# Nanobody swaps against a HEPN domain-containing protein

The target was a HEPN domain-containing protein from Vibrionaceae.

Target sequence: MTRSEIMKTAWNIAKEAAAKTGYKAKEFFSESLKMAWTMAKQEVKTIKERLVELGGKEYTAHNCNRVYLTLDQFNEITNLGYNLNEYRNKFYADLDDNRIYRKISKNGKSKIYHEFDLASWA

Starting nanobody, numbered sequentially rather than by an antibody scheme: QLQLVESGGGLVQAGGSLRLSCTASGSAPFSGWFRQGPGKEREFVAVIFSFSGRTYYVDSVKGRFTISRDNAKNTLYLQMNSLKSEDTAVYYCAALRVVNYRLYDYWGKGTRVTVSS

Backbone model:
Amino acid sequence: MTRSEIMKTAWNIAKEAAAKTGYKAKEFFSESLKMAWTMAKQEVKTIKERLVELGGKEYTAHNCNRVYLTLDQFNEITNLGYNLNEYRNKFYADLDDNRIYRKISKNGKSKIYHEFDLASWA
Amino acid sequence: QLQLVESGGGLVQAGGSLRLSCTASGSAPFSGWFRQGPGKEREFVAVIFSFSGRTYYVDSVKGRFTISRDNAKNTLYLQMNSLKSEDTAVYYCAALRVVNYRLYDYWGKGTRVTVSS
């Protein structure tokens, strides 16, 4: 995490706290900066690292930042207990928005469903 | 998904006390209590930063309500003293998490507090 990213994160936290409380963002900045710096110093596995460690397969083509998941991996993360045809149903985590999607393909057409928010993956 | 479960709501006489609890399925560095009274918008009550323990309150509850947190149990508390009829509301636990440098809001289902005269 760069110093610039730390500052941006701190202000985003402060702005969200201001939006919820009606106080000015500057009231929260000192605490928000402490949070952002603490996160930057921690040796914490990223969502990508956790997904790959579980067995997910990275796909880092030109404009995609994804980790593809088997049905078993999807069910382990989400606890949704799906029993679906993996030939027609593909699961992936999009690292740009931290969501898991299910892509269904039939007759050259596809539909994509948002299935899970990775922020919930404790 | 971070799960937030409130408890401790109920019916209480004006001047009485009540303690709300919110159990979380994981840690959150910024959390708080919000409330929605009849015919009103949801409003801020109290928030706490887990690292420093710094707290902020809406003016109408200062000196009467105390927010606290047990980090080992992932449990947030709201001690409500000297309750007034105006405190009647559904009280919501809320938490802000930062995952992969993005901000995520989580809300409980709420617990009902009714203050009778």

All structures, and the binding outcomes judged from them, were computed rather than measured.

## The binder's second and third loops

Once Arg102 was swapped to Leu, the binder was predicted to grip the target about as tightly as the starting design, which remained the current lead. A hydrogen bond to the backbone of target Asp96 gave way to a glancing contact with target Asn98, suggesting that the bond had contributed little.

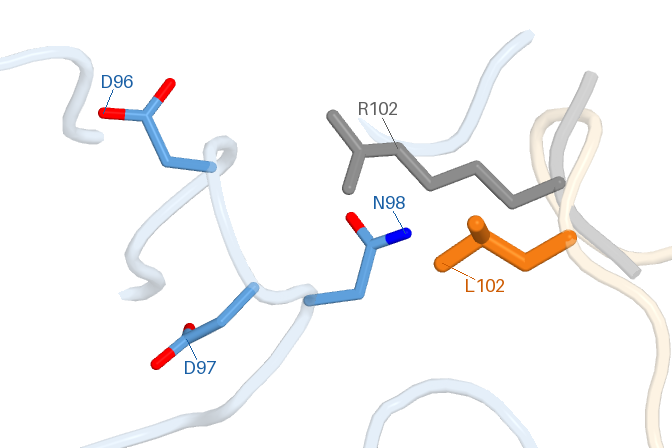
Arg102 to Leu beside target Asp96, Asp97 and Asn98, with the old side chain gray, the new one orange and target residues blue. Dashes in these pictures mark polar contacts in a single prediction; the text follows the consensus of the predictions, so the two can differ.

The next variant, Leu96 to Tyr, was modelled to bind about as strongly as the current lead. Packing moved from target Glu16 to Lys20, and binder Asp105 no longer sat near the like charge of Glu16. Binder Leu103 lost its contact with target Asn12, however, and the swap was not kept.

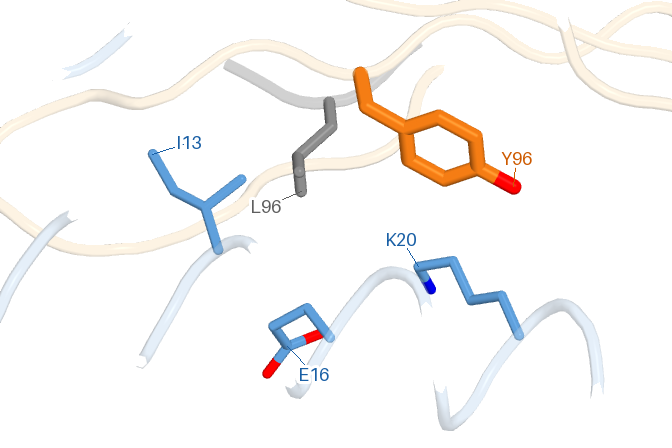
Leu96 to Tyr, with target Ile13, Glu16 and Lys20.

The binder carrying Ser52 to Lys roughly matched the current lead in predicted binding and was set aside. Serine had hydrogen-bonded to target Glu31, whereas lysine only rested against it, forming no salt bridge despite the opposite charges.

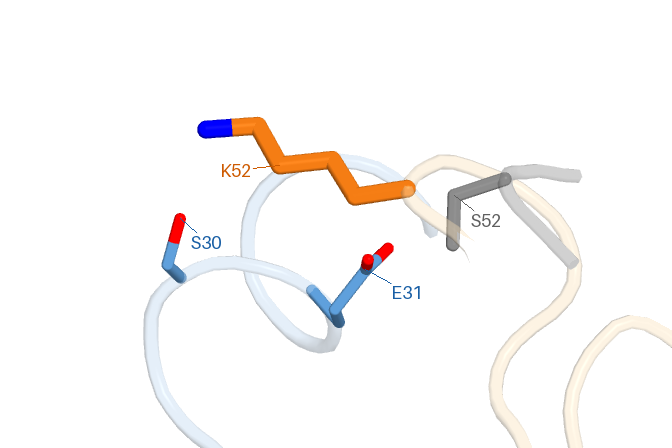
Ser52 to Lys, with target Ser30 and Glu31.

The Leu103 to Ile form was expected to grip just about as tightly. Both isomers lay against target Asn12, Ile13 and Glu16, so the position of the branch seemed unimportant, and leucine stayed.

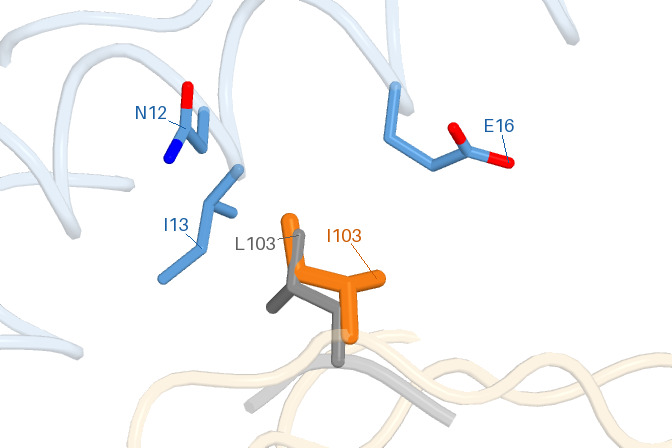
Leu103 to Ile, with target Asn12, Ile13 and Glu16.

With Leu96 to Phe, Arg97 to Lys and Tyr104 to Ser, the predicted hold tightened, and this variant became the current lead. Phe96 met target Lys20 instead of Glu16, while binder positions 97 and 104 both let go of target Ala119. The pose shifted, bringing binder Val98 onto target Met35 and binder Tyr101 onto target Thr9 and Met39. This added nonpolar packing may have helped, but no single swap could be credited.

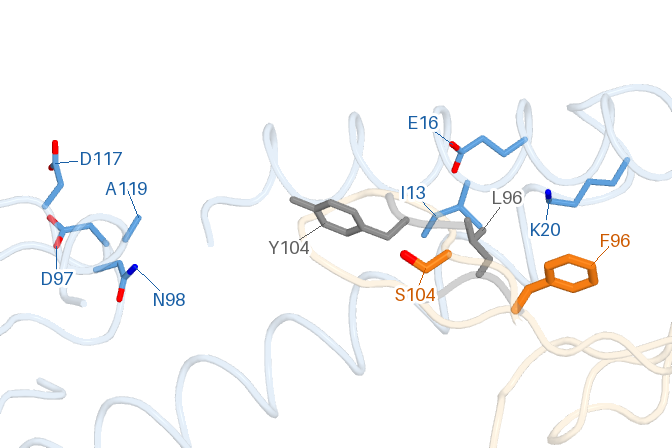
Leu96 to Phe and Tyr104 to Ser, with target residues including Glu16, Lys20 and Ala119.

## The target helix from Glu27 to Met39

Once Phe30 to Pro, Phe49 to Arg and Tyr101 to Gln were made, the predicted grip became far looser, and the variant was dropped. The three rings had touched target Ala17, the Phe28, Glu31 and Met35 patch, and the Met1, Thr9 and Met39 patch, respectively. No reliable pose emerged, so the loss of aromatic packing was only a plausible explanation.

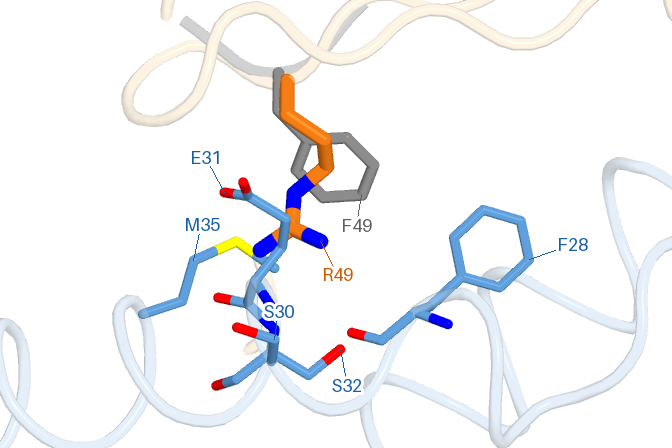
Phe49 to Arg, with the variant laid onto the earlier pose near target Phe28, Glu31 and Met35.

Evaluated alone, Phe49 to Ala gave stronger predicted binding and entered the current lead. Alanine kept contact with target Glu31 but gave up Phe28 and Met35. Binder Phe30 now reached target Phe28 and Glu31, and the backbone of binder Ser50 hydrogen-bonded to Glu31. The bulky ring had perhaps kept its neighbours from settling against the helix.

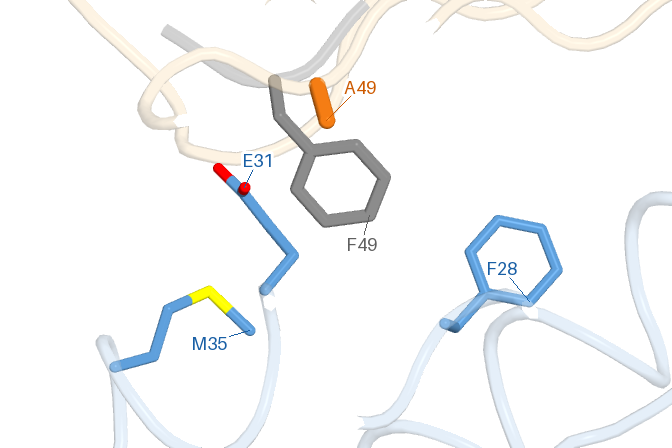
Phe49 to Ala, with target Phe28, Glu31 and Met35.

The binder carrying Arg54 to Trp underperformed the current lead in modelled binding and was not retained. Arginine had formed a salt bridge with target Glu27 and a hydrogen bond to its backbone. Tryptophan lay against target Tyr23, Glu27 and Phe28 but made neither bond, and binder Tyr56 also lost its hold on Glu27. Broader packing apparently could not replace these polar links.

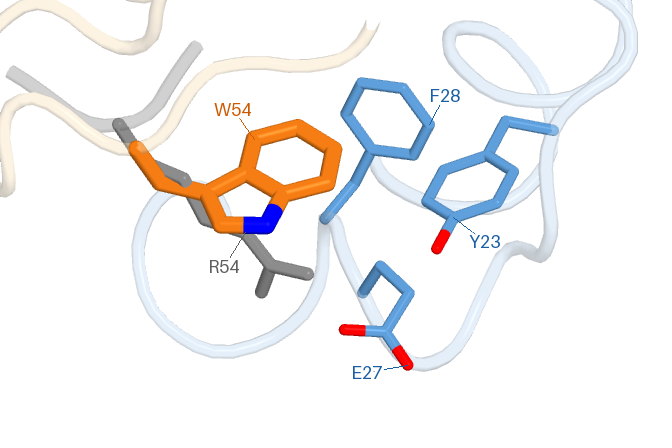
Arg54 to Trp, with target Tyr23, Glu27 and Phe28.

## Target Glu16, Lys20 and the neighbouring helix

The Phe96 to Trp form was predicted to grip about as tightly, so phenylalanine stayed. The larger ring kept target Lys20 and added Ala17 and Thr21. That gain was possibly offset as binder Phe30 left Ala17 and binder Ser50 and Phe51 lost their backbone hydrogen bonds to target Glu31.

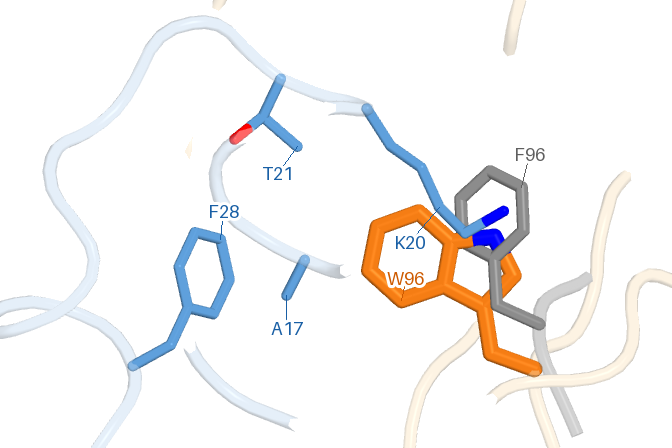
Phe96 to Trp, with target Ala17, Lys20, Thr21 and Phe28.

With Ser31 to Thr, Ala49 to Phe and Phe96 to Leu, the computed hold loosened greatly, and the current lead stood. Binder Ser31 had lacked a steady partner, while Ala49 and Phe96 had touched target Glu31 and Lys20, respectively. Restored bulk at position 49 may have hurt, but the variant could not be placed with confidence, and contacts could not explain so large a loss.

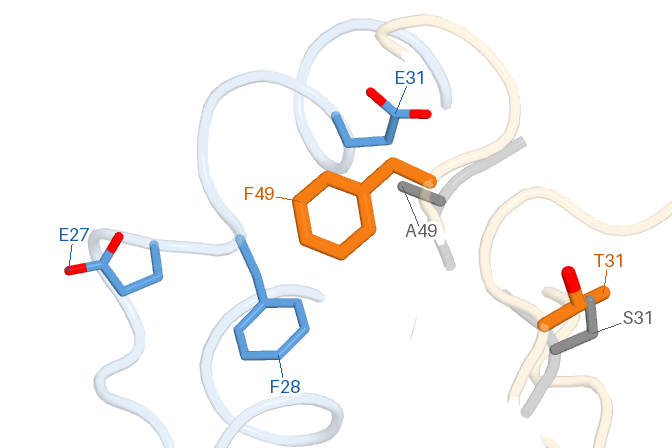
Ala49 to Phe and Ser31 to Thr, with target Glu27, Phe28 and Glu31.

Once Leu103 was swapped to Ala, the binder was expected to grip more loosely, and leucine was kept. In the current lead it spanned target Ile13, Glu16, Ala17 and Lys20, whereas alanine reached only Glu16. Binder Arg102 also lost its salt bridge to Glu16, and the like charge of binder Asp105 now lay near that glutamate. The site seemed to need a sizeable hydrophobic side chain, consistent with its earlier tolerance of isoleucine.

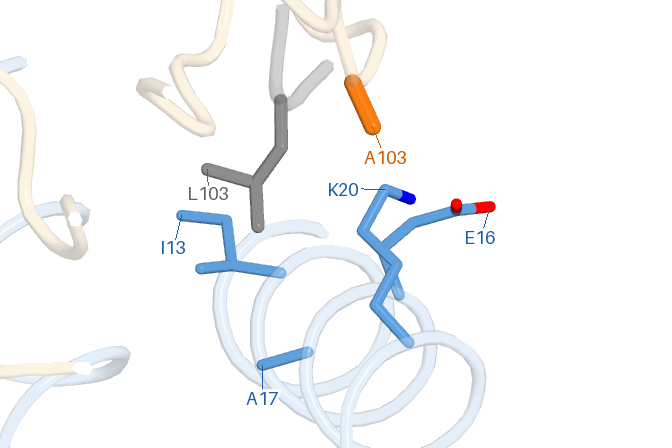
Leu103 to Ala, with target Ile13, Glu16, Ala17 and Lys20.

## The binder's loops around target Glu31 and Met35

The Pro29 to Leu variant was predicted to bind far more strongly and became the current lead. In the binder's first loop, proline had touched only target Met35, while leucine lay against both Met35 and Glu31. Although binder Leu103 lost target Ile13, the longer nonpolar side chain probably fitted the helix surface better, and removing proline may also have freed the loop's backbone.

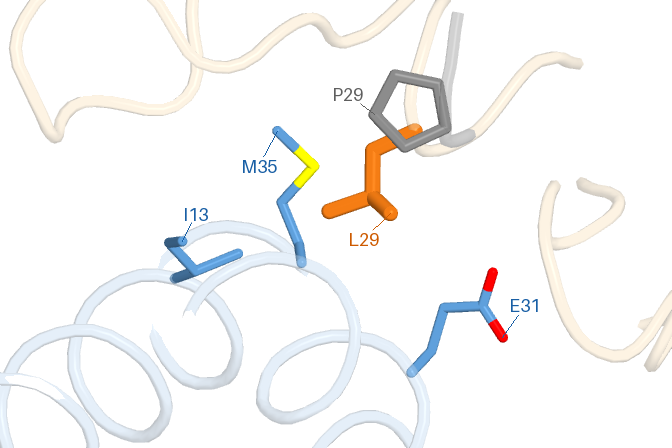
Pro29 to Leu, with target Ile13, Glu31 and Met35.

The binder carrying Phe30 to Tyr, Ser50 to Ala and Val98 to Lys fell short of the current lead in computed binding and was discarded. Positions 30 and 50 kept their contacts, including the backbone hydrogen bond to target Glu31. Lys98 retained target Met35 and Met39 but lost Ile13. A charge in this hydrophobic patch was a likely cost, though no variant isolated it.

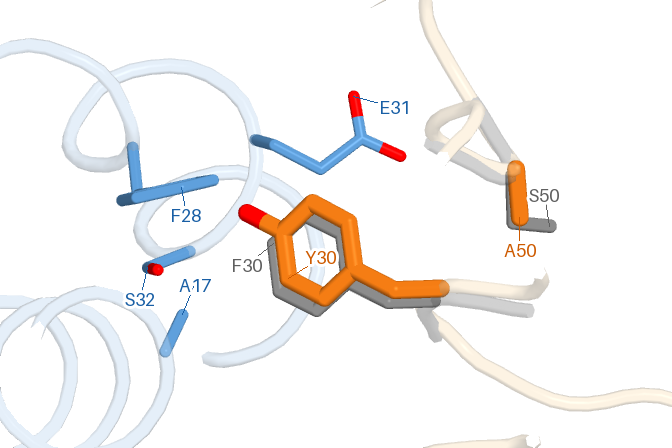
Phe30 to Tyr and Ser50 to Ala, with target Ala17, Phe28, Glu31 and Ser32.

The Arg54 to Lys form was modelled to grip about as tightly and was not adopted. Lysine preserved the salt bridge with target Glu27 without the hydrogen bond to its backbone. Set beside the tryptophan result, this suggested that positive charge was what mattered here.

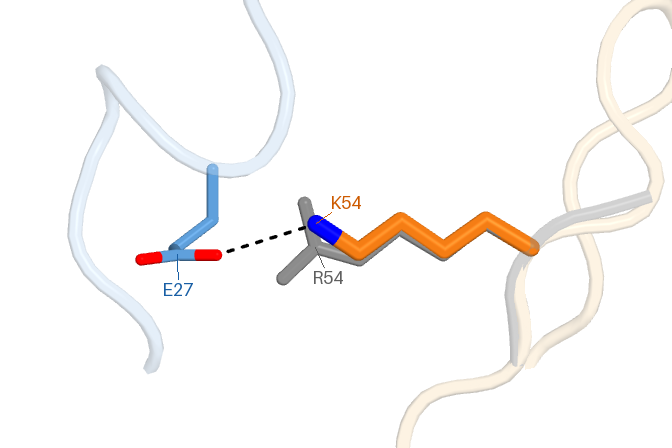
Arg54 to Lys, with target Glu27.

With Leu29 to Lys, the predicted hold loosened sharply, so leucine remained. Lysine still touched target Met35 but lost the packing against Glu31 and formed no salt bridge with it. Despite the nearby acid, the position appeared to reward nonpolar bulk, perhaps because an unpaired charge is costly to shield from water.

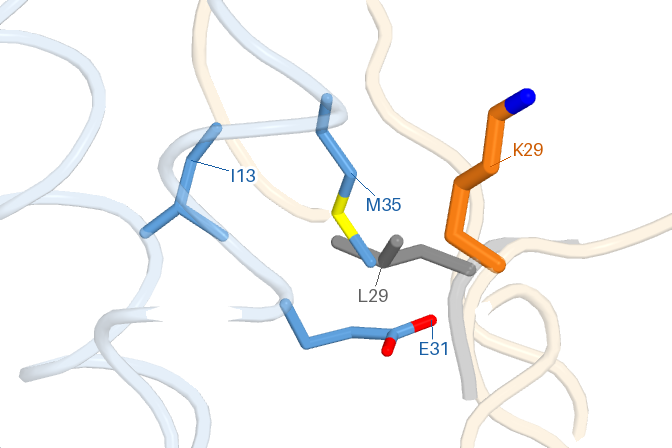
Leu29 to Lys, with target Ile13, Glu31 and Met35.

Once Leu29 to Pro, Phe96 to Leu and Ser104 to Tyr restored three starting residues, the expected grip was far looser, and none was carried forward. Pro29 kept target Met35 but lost Glu31, Leu96 still met target Lys20, and Tyr104 regained target Ala119. The loss agreed with the earlier single swap at position 29, although the other two may have contributed.

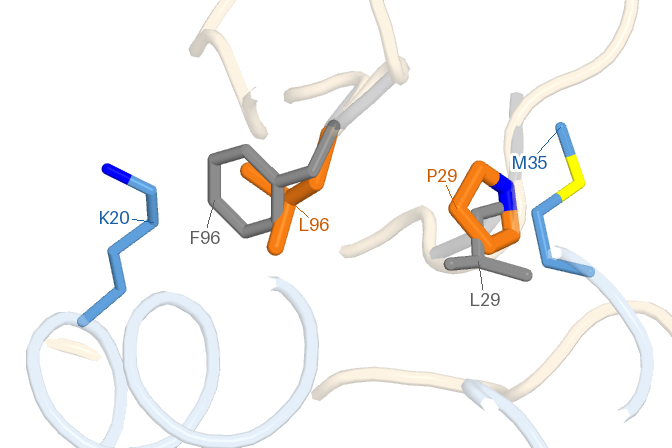
Leu29 to Pro and Phe96 to Leu near target Lys20 and Met35, with the old binder laid onto the new pose.

## The edge at target Met1 and Glu43

The Tyr101 to His variant was predicted to bind about as strongly as the current lead, which stayed unchanged. Histidine maintained the packing against target Met1 and Met39 but lost the hydrogen bond to Glu43, suggesting that the ring mattered more than the hydroxyl.

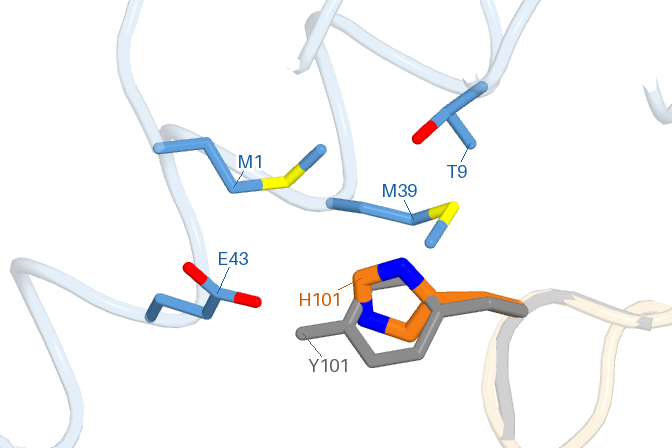
Tyr101 to His, with target Met1, Thr9, Met39 and Glu43.

## The interface as a whole

The best design combined Pro29 to Leu, Phe49 to Ala, Leu96 to Phe, Arg97 to Lys and Tyr104 to Ser. It was predicted to bind far more strongly than the starting nanobody, with a confidently modelled interface.

Final sequence: QLQLVESGGGLVQAGGSLRLSCTASGSALFSGWFRQGPGKEREFVAVIASFSGRTYYVDSVKGRFTISRDNAKNTLYLQMNSLKSEDTAVYYCAAFKVVNYRLSDYWGKGTRVTVSS

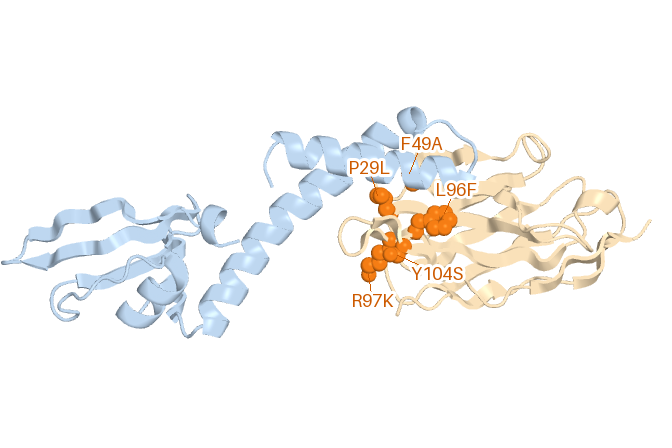
The final complex, with the target pale blue, the binder pale orange and the side chains that differ from the start as orange spheres.

The predictions favoured a close fit around target Glu31 and Met35. The clearest preferences were for nonpolar leucine at binder position 29 and small alanine at 49, with binder Phe30 and Phe51 packed alongside and the backbone of residues 50 to 52 bonded to Glu31. A positive side chain at binder position 54 suited target Glu27, and leucine or isoleucine at 103 suited the helix around target Glu16. Either ring tested alone at binder position 101 served against target Met1 and Met39. Support for an aromatic residue at 96, against target Lys20, and for valine at 98, against the target's methionines, was weaker because it came from combined swaps.

The predictions disfavoured proline or lysine at binder position 29, phenylalanine at 49, tryptophan in place of the charge at 54, and alanine at 103. Contact with target Ala119 appeared dispensable, and neither a larger side chain nor a lysine placed near target Glu31 was enough in itself to improve predicted binding.